Side-chain replacements in a nanobody against a DUF2007 protein

The target was a DUF2007 domain-containing protein from a Candidatus Aenigmatarchaeota archaeon.

Target sequence: MDAVFFIKKERYENIKNMLLSDDMVSRQSLDFRDNKVLGMENEGYYLKISGSKESIEKARKIIGSSGKELIGKEKELILKKINEQENDAVAGFGNIFG

Starting nanobody, numbered sequentially along the chain: QVQLQESGGGLVQPGGSLRLSCAASGRSFRILSMSWFRQAPGKEREFVATANWITGRLFYADSVQGRFTVSRDNAKNTVYLQMNSLKPEDTAVYYCAIHAELPSGQIPRYWGQGTQVTVSS

Predicted structure:
């Protein structure tokens, strides 16, 4: 299950540390990207979480008003941009890096 | 960016042991955590263990608690997985993964290519 969040720039360091220090959330796959690196104009960070429903719900509570969860076309756009930057690494199995 | 190289997989009998290693290399990154995941044929990838560089804590999936031990070597950017009392259900490709912070403040998720562990008589 995947979720995508926007995190306000001024809250990023605090939220990042809370998420990466949480026993349940930090076990999941977390991917934090700078909006500018993804070619977006608004300042802040996007977070992609891949994990259990429970872990995503806890991440949602930790983020709270420091960000918002993306849905629909906005979510899909950000996922596409992240995947484009990690195209070689996203293949998962059979990677030839070495 | 960051490359991960797993080693130590192989064929072992039930009750046996294996020690996996994963070394992280690359330019200009800081380790925040290193983890082991595994995927058996036809199943979803599942969490096995993590070493958290931020908190210093170690975590294990319930299915491996008491049998597997994760450890780290900060000087070598390496995480280890000691797997004892191996069972046929531990058969899987074991993947190393890292949360590595780049100078930009981004933390992309990086994965190794995996190492096969087969437990069978």
């Amino acid at each position: 299950m995947d979720a995508v969040f926007f995190i306000k720039k001024e809250r990023y360091e605090n939220i990042k540390n809370m998420l990466l220090s949480d026993d349940m959330v930090s076990r999941q796959s977390l991917d934090f990207r700078d909006n500018k690196v993804l070619g977006m104009e608004n300042e802040g960070y996007y977070l992609k979480i891949s994990g259990s429903k429970e872990s995503i719900e806890k991440a949602r509570k930790i983020i709270g008003s420091s960000g918002k969860e993306l849905i629909g076309k906005e979510k899909e756009l950000i996922l596409k941009k992240i995947n484009e930057q990690e195209n070689d690494a996203v293949a998962g199995f059979g990677n030839i890096f070495g | 960016q960051v490359q991960l190289q797993e080693s130590g997989g192989g064929l072992v009998q039930p009750g046996g042991s294996l020690r996996l290693s994963c070394a992280a290399s690359g330019r200009s990154f800081r380790i925040l955590s290193m983890s082991w995941f595994r995927q058996a044929p036809g199943k979803e990838r599942e969490f096995v263990a993590t070493a958290n560089w931020i908190t210093g804590r170690l975590f294990y999936a319930d299915s491996v608690q008491g049998r597997f031990t994760v450890s780290r070597d900060n000087a070598k950017n390496t995480v280890y997985l000691q797997m004892n009392s191996l069972k046929p259900e531990d058969t899987a490709v074991y993947y190393c993964a890292i949360h590595a912070e780049l100078p930009s403040g981004q933390i992309p998720r990086y994965w190794g290519q995996g190492t096969q562990v087969t437990v069978s008589s």

Every structure and every change in binding described here was computed, and none was measured.

The first step was R109Q, in the binder's CDR3 loop. The arginine lay against target S29, and its backbone made a hydrogen bond to target D31. With glutamine, predicted binding was much weaker, and the nanobody could not be placed reliably on the target. A backbone bond does not in itself require arginine, so the side chain's length or positive charge may have mattered.

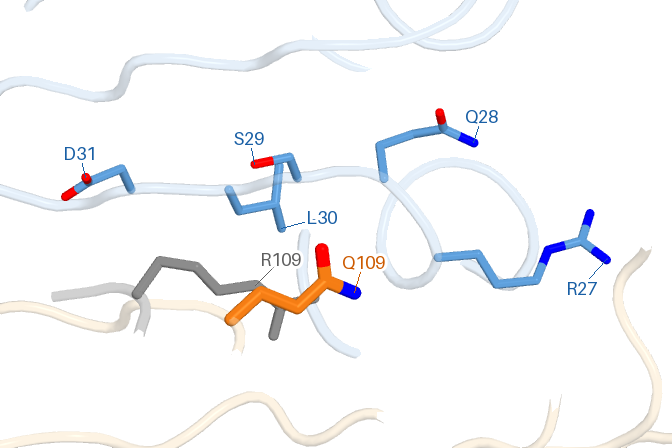
R109Q near target R27, S29 and D31, with the old side chain in gray, the new one in orange and target residues in blue. Only one of the repeated predictions is pictured each time, with dashes for its possible hydrogen bonds; the description keeps to bonds found in a majority of the models.

R109V exchanged the same arginine, beside target S29 and D31, for a short, branched hydrophobic residue. It underperformed the starting design by a wide margin in silico. There was again no trustworthy complex to inspect, but losses with both a polar and a nonpolar substitute pointed to something particular to arginine.

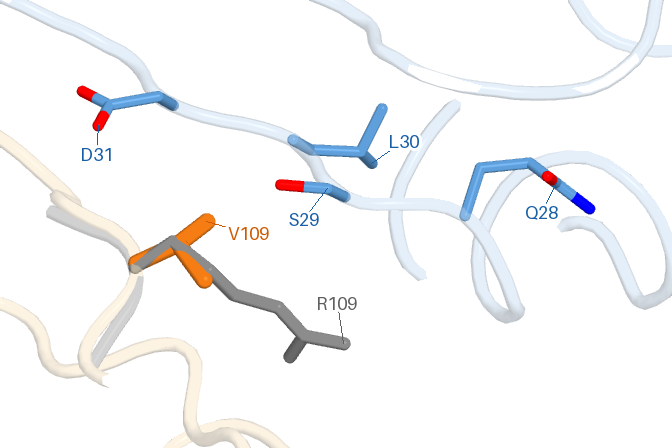
R109V beside target Q28, S29, L30 and D31.

In CDR2, N52D replaced an asparagine that hydrogen-bonded to the backbone of target L20. This was expected to reduce affinity sharply, and no dependable binding arrangement emerged. Aspartate has nearly the same shape as asparagine but lacks its hydrogen-bond donor, so it probably made a poor partner for a backbone carbonyl.

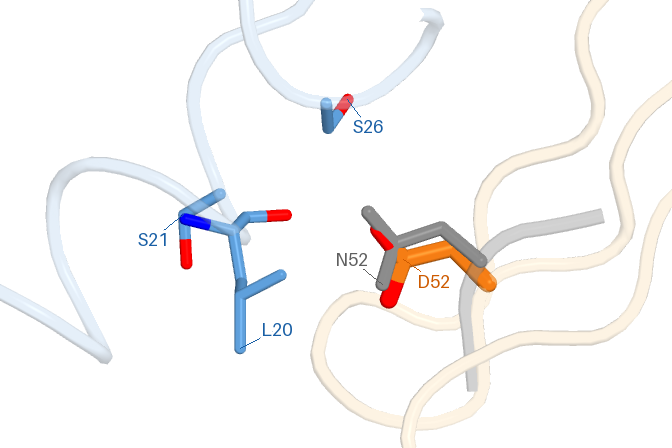
N52D with target L20, S21 and S26.

The next step was Q106L in CDR3. The glutamine rested against target R33, D34 and V37 and formed a hydrogen bond with the backbone of D34. Predicted binding became far weaker, leaving the binder's position uncertain. Leucine offers similar bulk but no polar group, which suggested that the amide was important here.

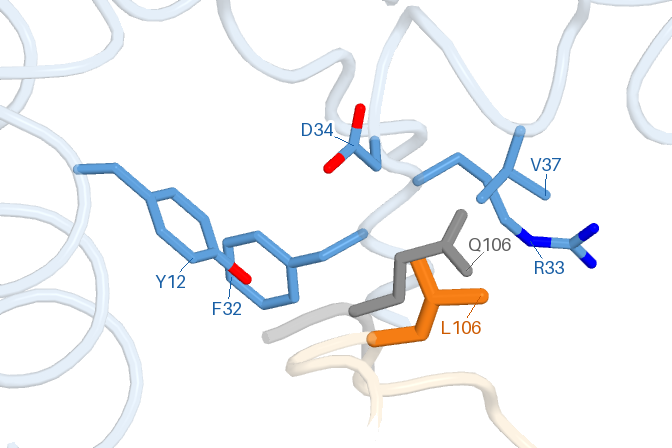
Q106L among target Y12, R33, D34 and V37.

T50L enlarged a CDR2 threonine that only grazed target R27. The variant underperformed in silico and gave no reliable model of the complex. Leucine may have crowded its surroundings, though so faint an original contact explained little. The starting design remained the baseline.

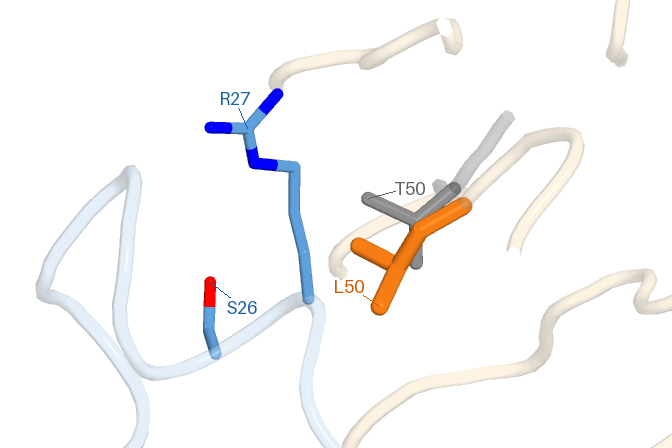
T50L near target S26 and R27.

I107V trimmed a carbon from a CDR3 isoleucine that sat against target K16 and F32 and shared a backbone-to-backbone hydrogen bond with F32. The replacement was expected to enhance affinity, and it entered the baseline. Valine kept all of those interactions, while binder R30 no longer lay close to the similarly charged target K16. A smaller side chain may have let the binder settle more comfortably, with less repulsion, but the local contacts alone did not explain the gain.

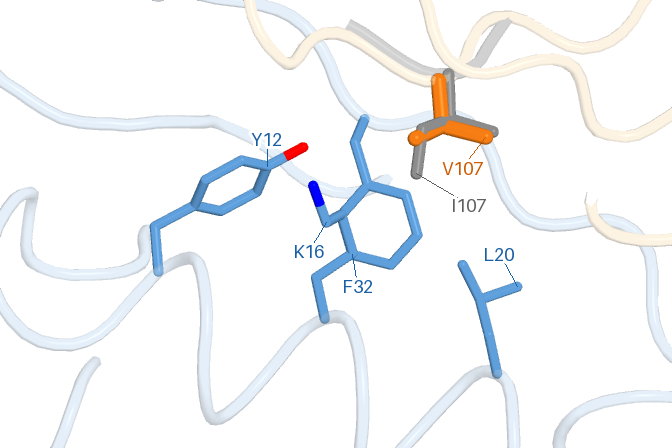
I107V with target Y12, K16, L20 and F32.

On that baseline, I54N put a polar amide in place of a CDR2 isoleucine that leaned on target L20. Predicted binding was much weaker. The asparagine found no lasting contact with the target. Binder R57 also lost its salt bridge to target D23, and binder F59 and P108 came away from target R27 and R33, respectively. The hydrophobic contact with L20 seemed to steady a much wider area.

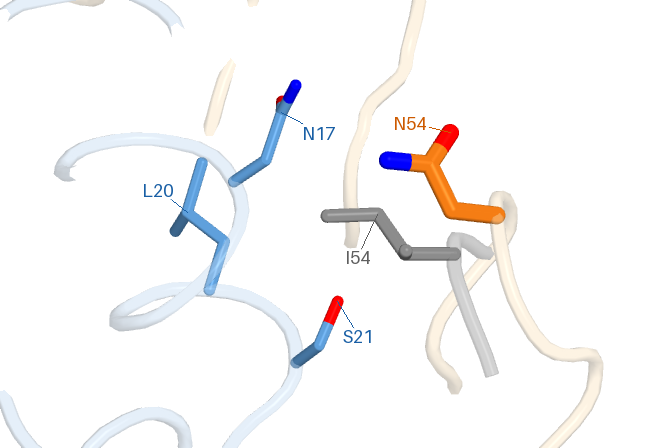
I54N beside target N17, L20 and S21.

I54V shortened the same isoleucine on target L20 while keeping it hydrophobic. In silico, it greatly underperformed the baseline. Valine merely brushed target S21. Binder L32 now met L20, but binder R30 was back near target K16, and binder P108 and R109 lost their packing against target R33 and S29. Taken with I54N, this suggested that position 54 needed reach as well as hydrophobic character.

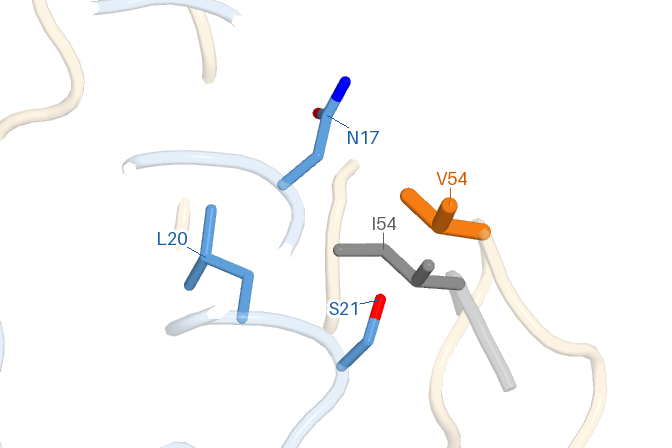
I54V beside target N17, L20 and S21.

E101Y changed a CDR3 glutamate with mixed surroundings: it formed a salt bridge with target K16 but sat near the negative charge of target E13. The step was expected to reduce affinity. Tyrosine hydrogen-bonded to E13 and lay along K16, while binder P108 lost its contact with target R33. The new interactions apparently did not make up for the salt bridge and the lost packing, even with the repulsion removed.

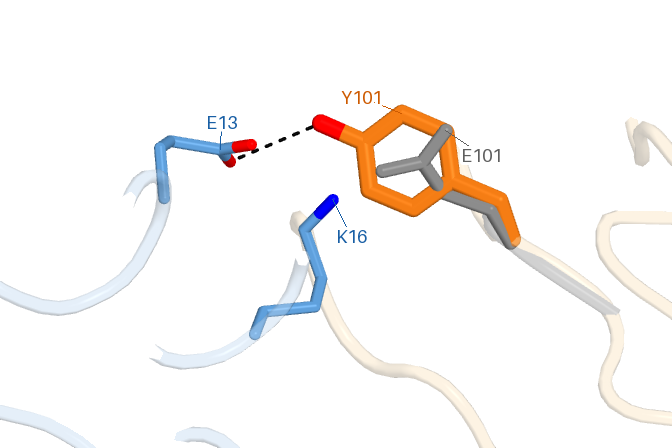
E101Y with target E13 and K16.

N52D was then tried on the baseline containing V107, again replacing the asparagine bonded to the backbone of target L20. Predicted binding was far weaker here too. Aspartate hardly reached L20, and binder I54 and T55 lost their hold on target L20 and S21, although binder R109 gained packing against target D31. This fitted the idea that the asparagine's hydrogen bond held CDR2 against the target helix.

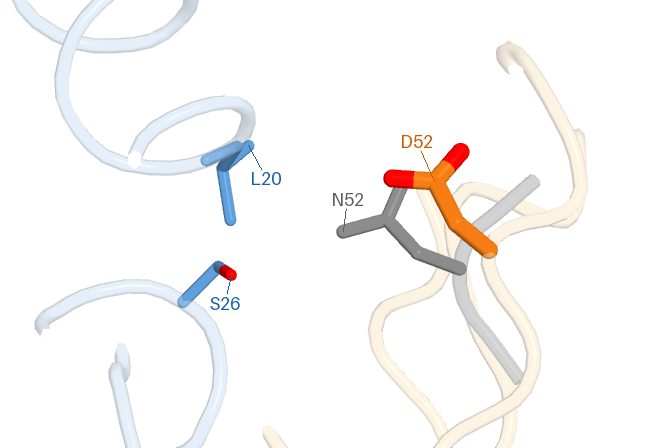
N52D near target L20 and S26.

P108R introduced a long, positive side chain in place of a CDR3 proline that rested on target R33. It outperformed the baseline by a large margin in silico and was carried forward alongside V107. The arginine formed salt bridges with target D31 and E86 and still lay against R33, despite their like charges. Elsewhere, binder H99 and R109 gained hydrogen bonds to the backbones of target Q28 and R27, respectively, and binder V107 reached target L20. Pairing with the acidic residues probably outweighed the repulsion, and removing proline's constraint may also have helped the loop settle.

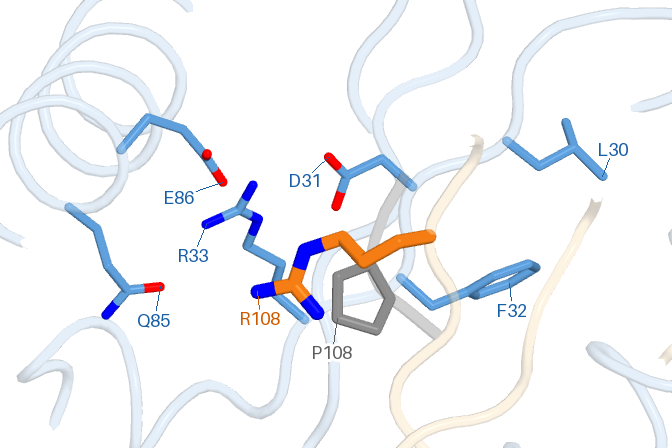
P108R among target D31, R33, Q85 and E86.

R108T swapped that arginine, with its bridges to target D31 and E86 and its packing on R33, for a small polar residue. Predicted binding was weaker than for the updated baseline. Threonine only skimmed target L30, D31 and R33, presumably lacking both the reach and the charge to engage the acidic pair.

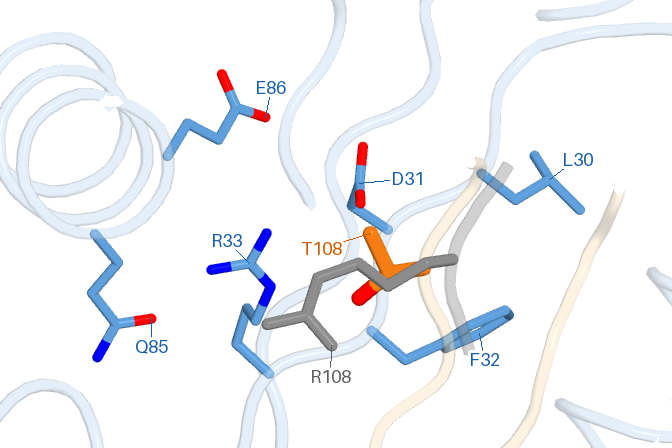
R108T with target L30, D31, R33 and E86.

V107Y placed an aromatic ring where valine touched target K16, L20 and F32 and bonded to the F32 backbone. A large reduction in affinity was expected, and the prediction did not settle on a credible complex. Since valine had done better than isoleucine, a likely explanation was that tyrosine was too big to fit while the two backbones stayed paired.

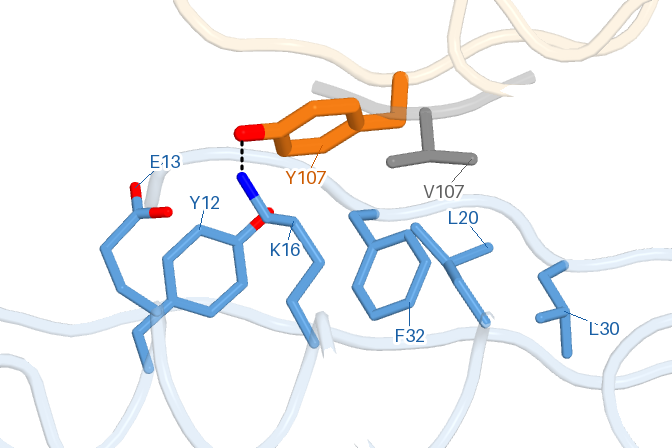
V107Y among target Y12, K16, L20, L30 and F32.

R108Y brought tyrosine to the neighboring position, where arginine lay on target R33 and bridged to D31 and E86. This design underperformed in silico. The ring preserved the packing against R33, but the salt bridges were gone. Proline, threonine and tyrosine had all fallen short of arginine, which pointed to a far-reaching positive charge as the useful feature.

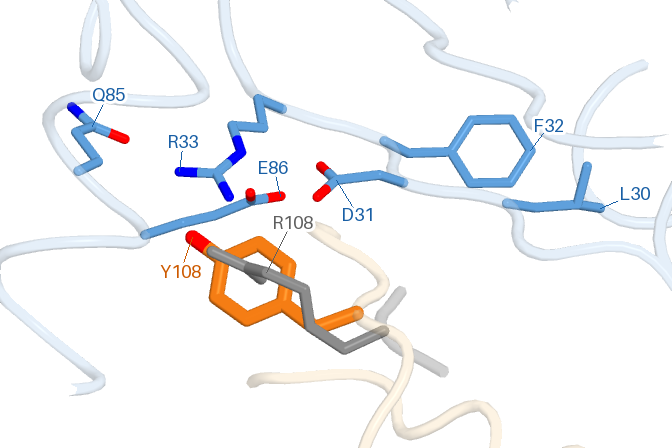
R108Y near target D31, R33 and E86.

R109L replaced an arginine that, in this baseline, touched target S29 and hydrogen-bonded to the backbone of target R27. It was expected to reduce affinity. Leucine stayed against S29 but lost the hydrogen bond. Together with the glutamine and valine results, this suggested that packing alone could not stand in for arginine's long side chain and charged, hydrogen-bonding tip.

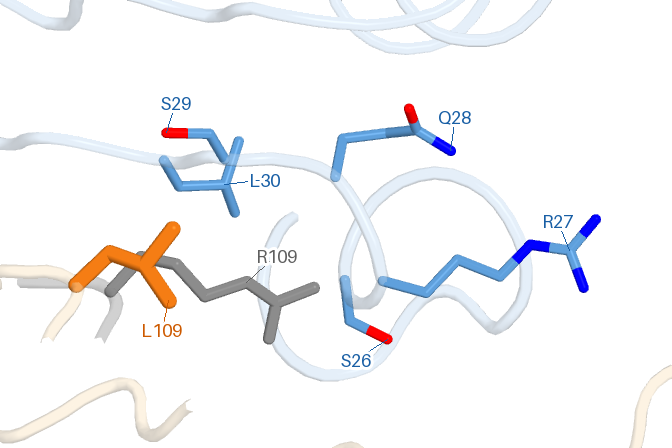
R109L beside target R27, Q28 and S29.

F59Y added a hydroxyl to a CDR2 ring lying against target D23 and R27. Predicted binding was essentially unchanged, and the baseline kept phenylalanine. Tyrosine retained the packing and added hydrogen bonds to target S26 and the backbone of D23. Those bonds may only have repaid the cost of taking the polar groups out of water.

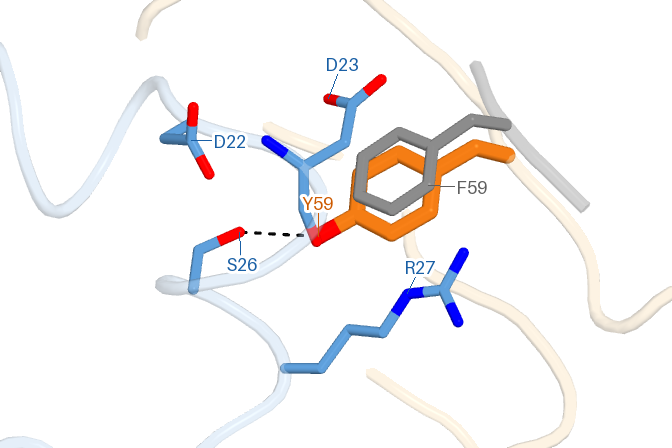
F59Y with target D23, S26 and R27.

S104D put a negative charge at a CDR3 position where serine bonded to target Y45 through its own backbone. The variant performed about as well as the baseline in silico and was not adopted. Aspartate made the same backbone bond, which probably explained why the side chain mattered little.

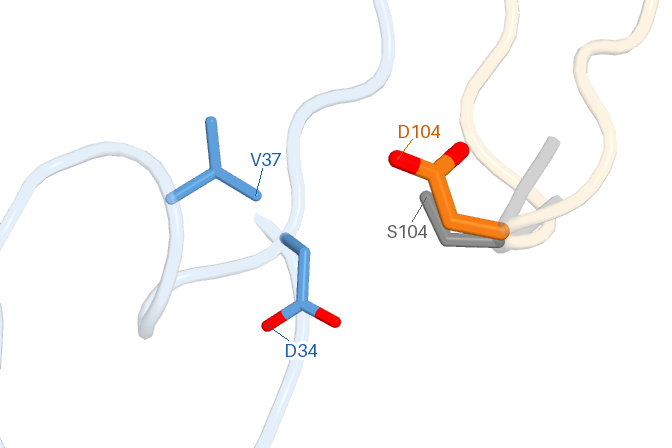
S104D near target D34 and V37.

V107W substituted tryptophan for the valine nestled among target K16, L20 and F32, its backbone paired with that of F32. Predicted binding was much weaker, and no convincing placement of the binder was found. As with tyrosine, the ring likely demanded more room than the site offered.

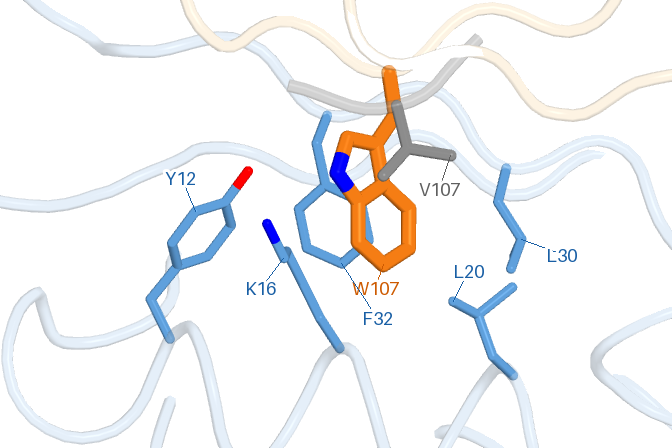
V107W among target Y12, K16, L20, L30 and F32.

The best design overall carried I107V and P108R. Its predicted binding was far stronger than that of the starting nanobody, and its interface was modelled with confidence.

Final sequence: QVQLQESGGGLVQPGGSLRLSCAASGRSFRILSMSWFRQAPGKEREFVATANWITGRLFYADSVQGRFTVSRDNAKNTVYLQMNSLKPEDTAVYYCAIHAELPSGQVRRYWGQGTQVTVSS

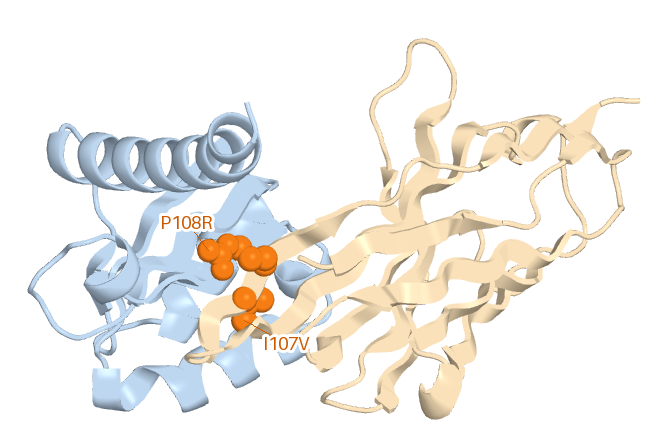
The whole final complex, with the target in pale blue, the binder in pale orange and the I107V and P108R side chains as orange spheres.

Against this target, the predictions favored a CDR3 lying along the target strand from S29 to D34. Binder position 107 did best with a small hydrophobic valine against target K16, L20 and F32, and position 108 with an arginine that reached target D31 and E86. Around them, the preferred binder residues were Q106 and R109, each hydrogen-bonded to the target backbone, and E101, paired with target K16. Binder H99 also contacted this region but was never varied.

In CDR2, the predictions favored a hydrogen-bonding asparagine at 52 and the full length of isoleucine at 54, both directed at target L20. They argued against aromatic bulk at binder position 107, leucine at 50 or 106, aspartate at 52, a shorter or polar residue at 54, and the neutral replacements tried at 101, 108 and 109. F59Y and S104D were tolerated, but neither the extra hydrogen bonds nor the added charge brought a predicted gain.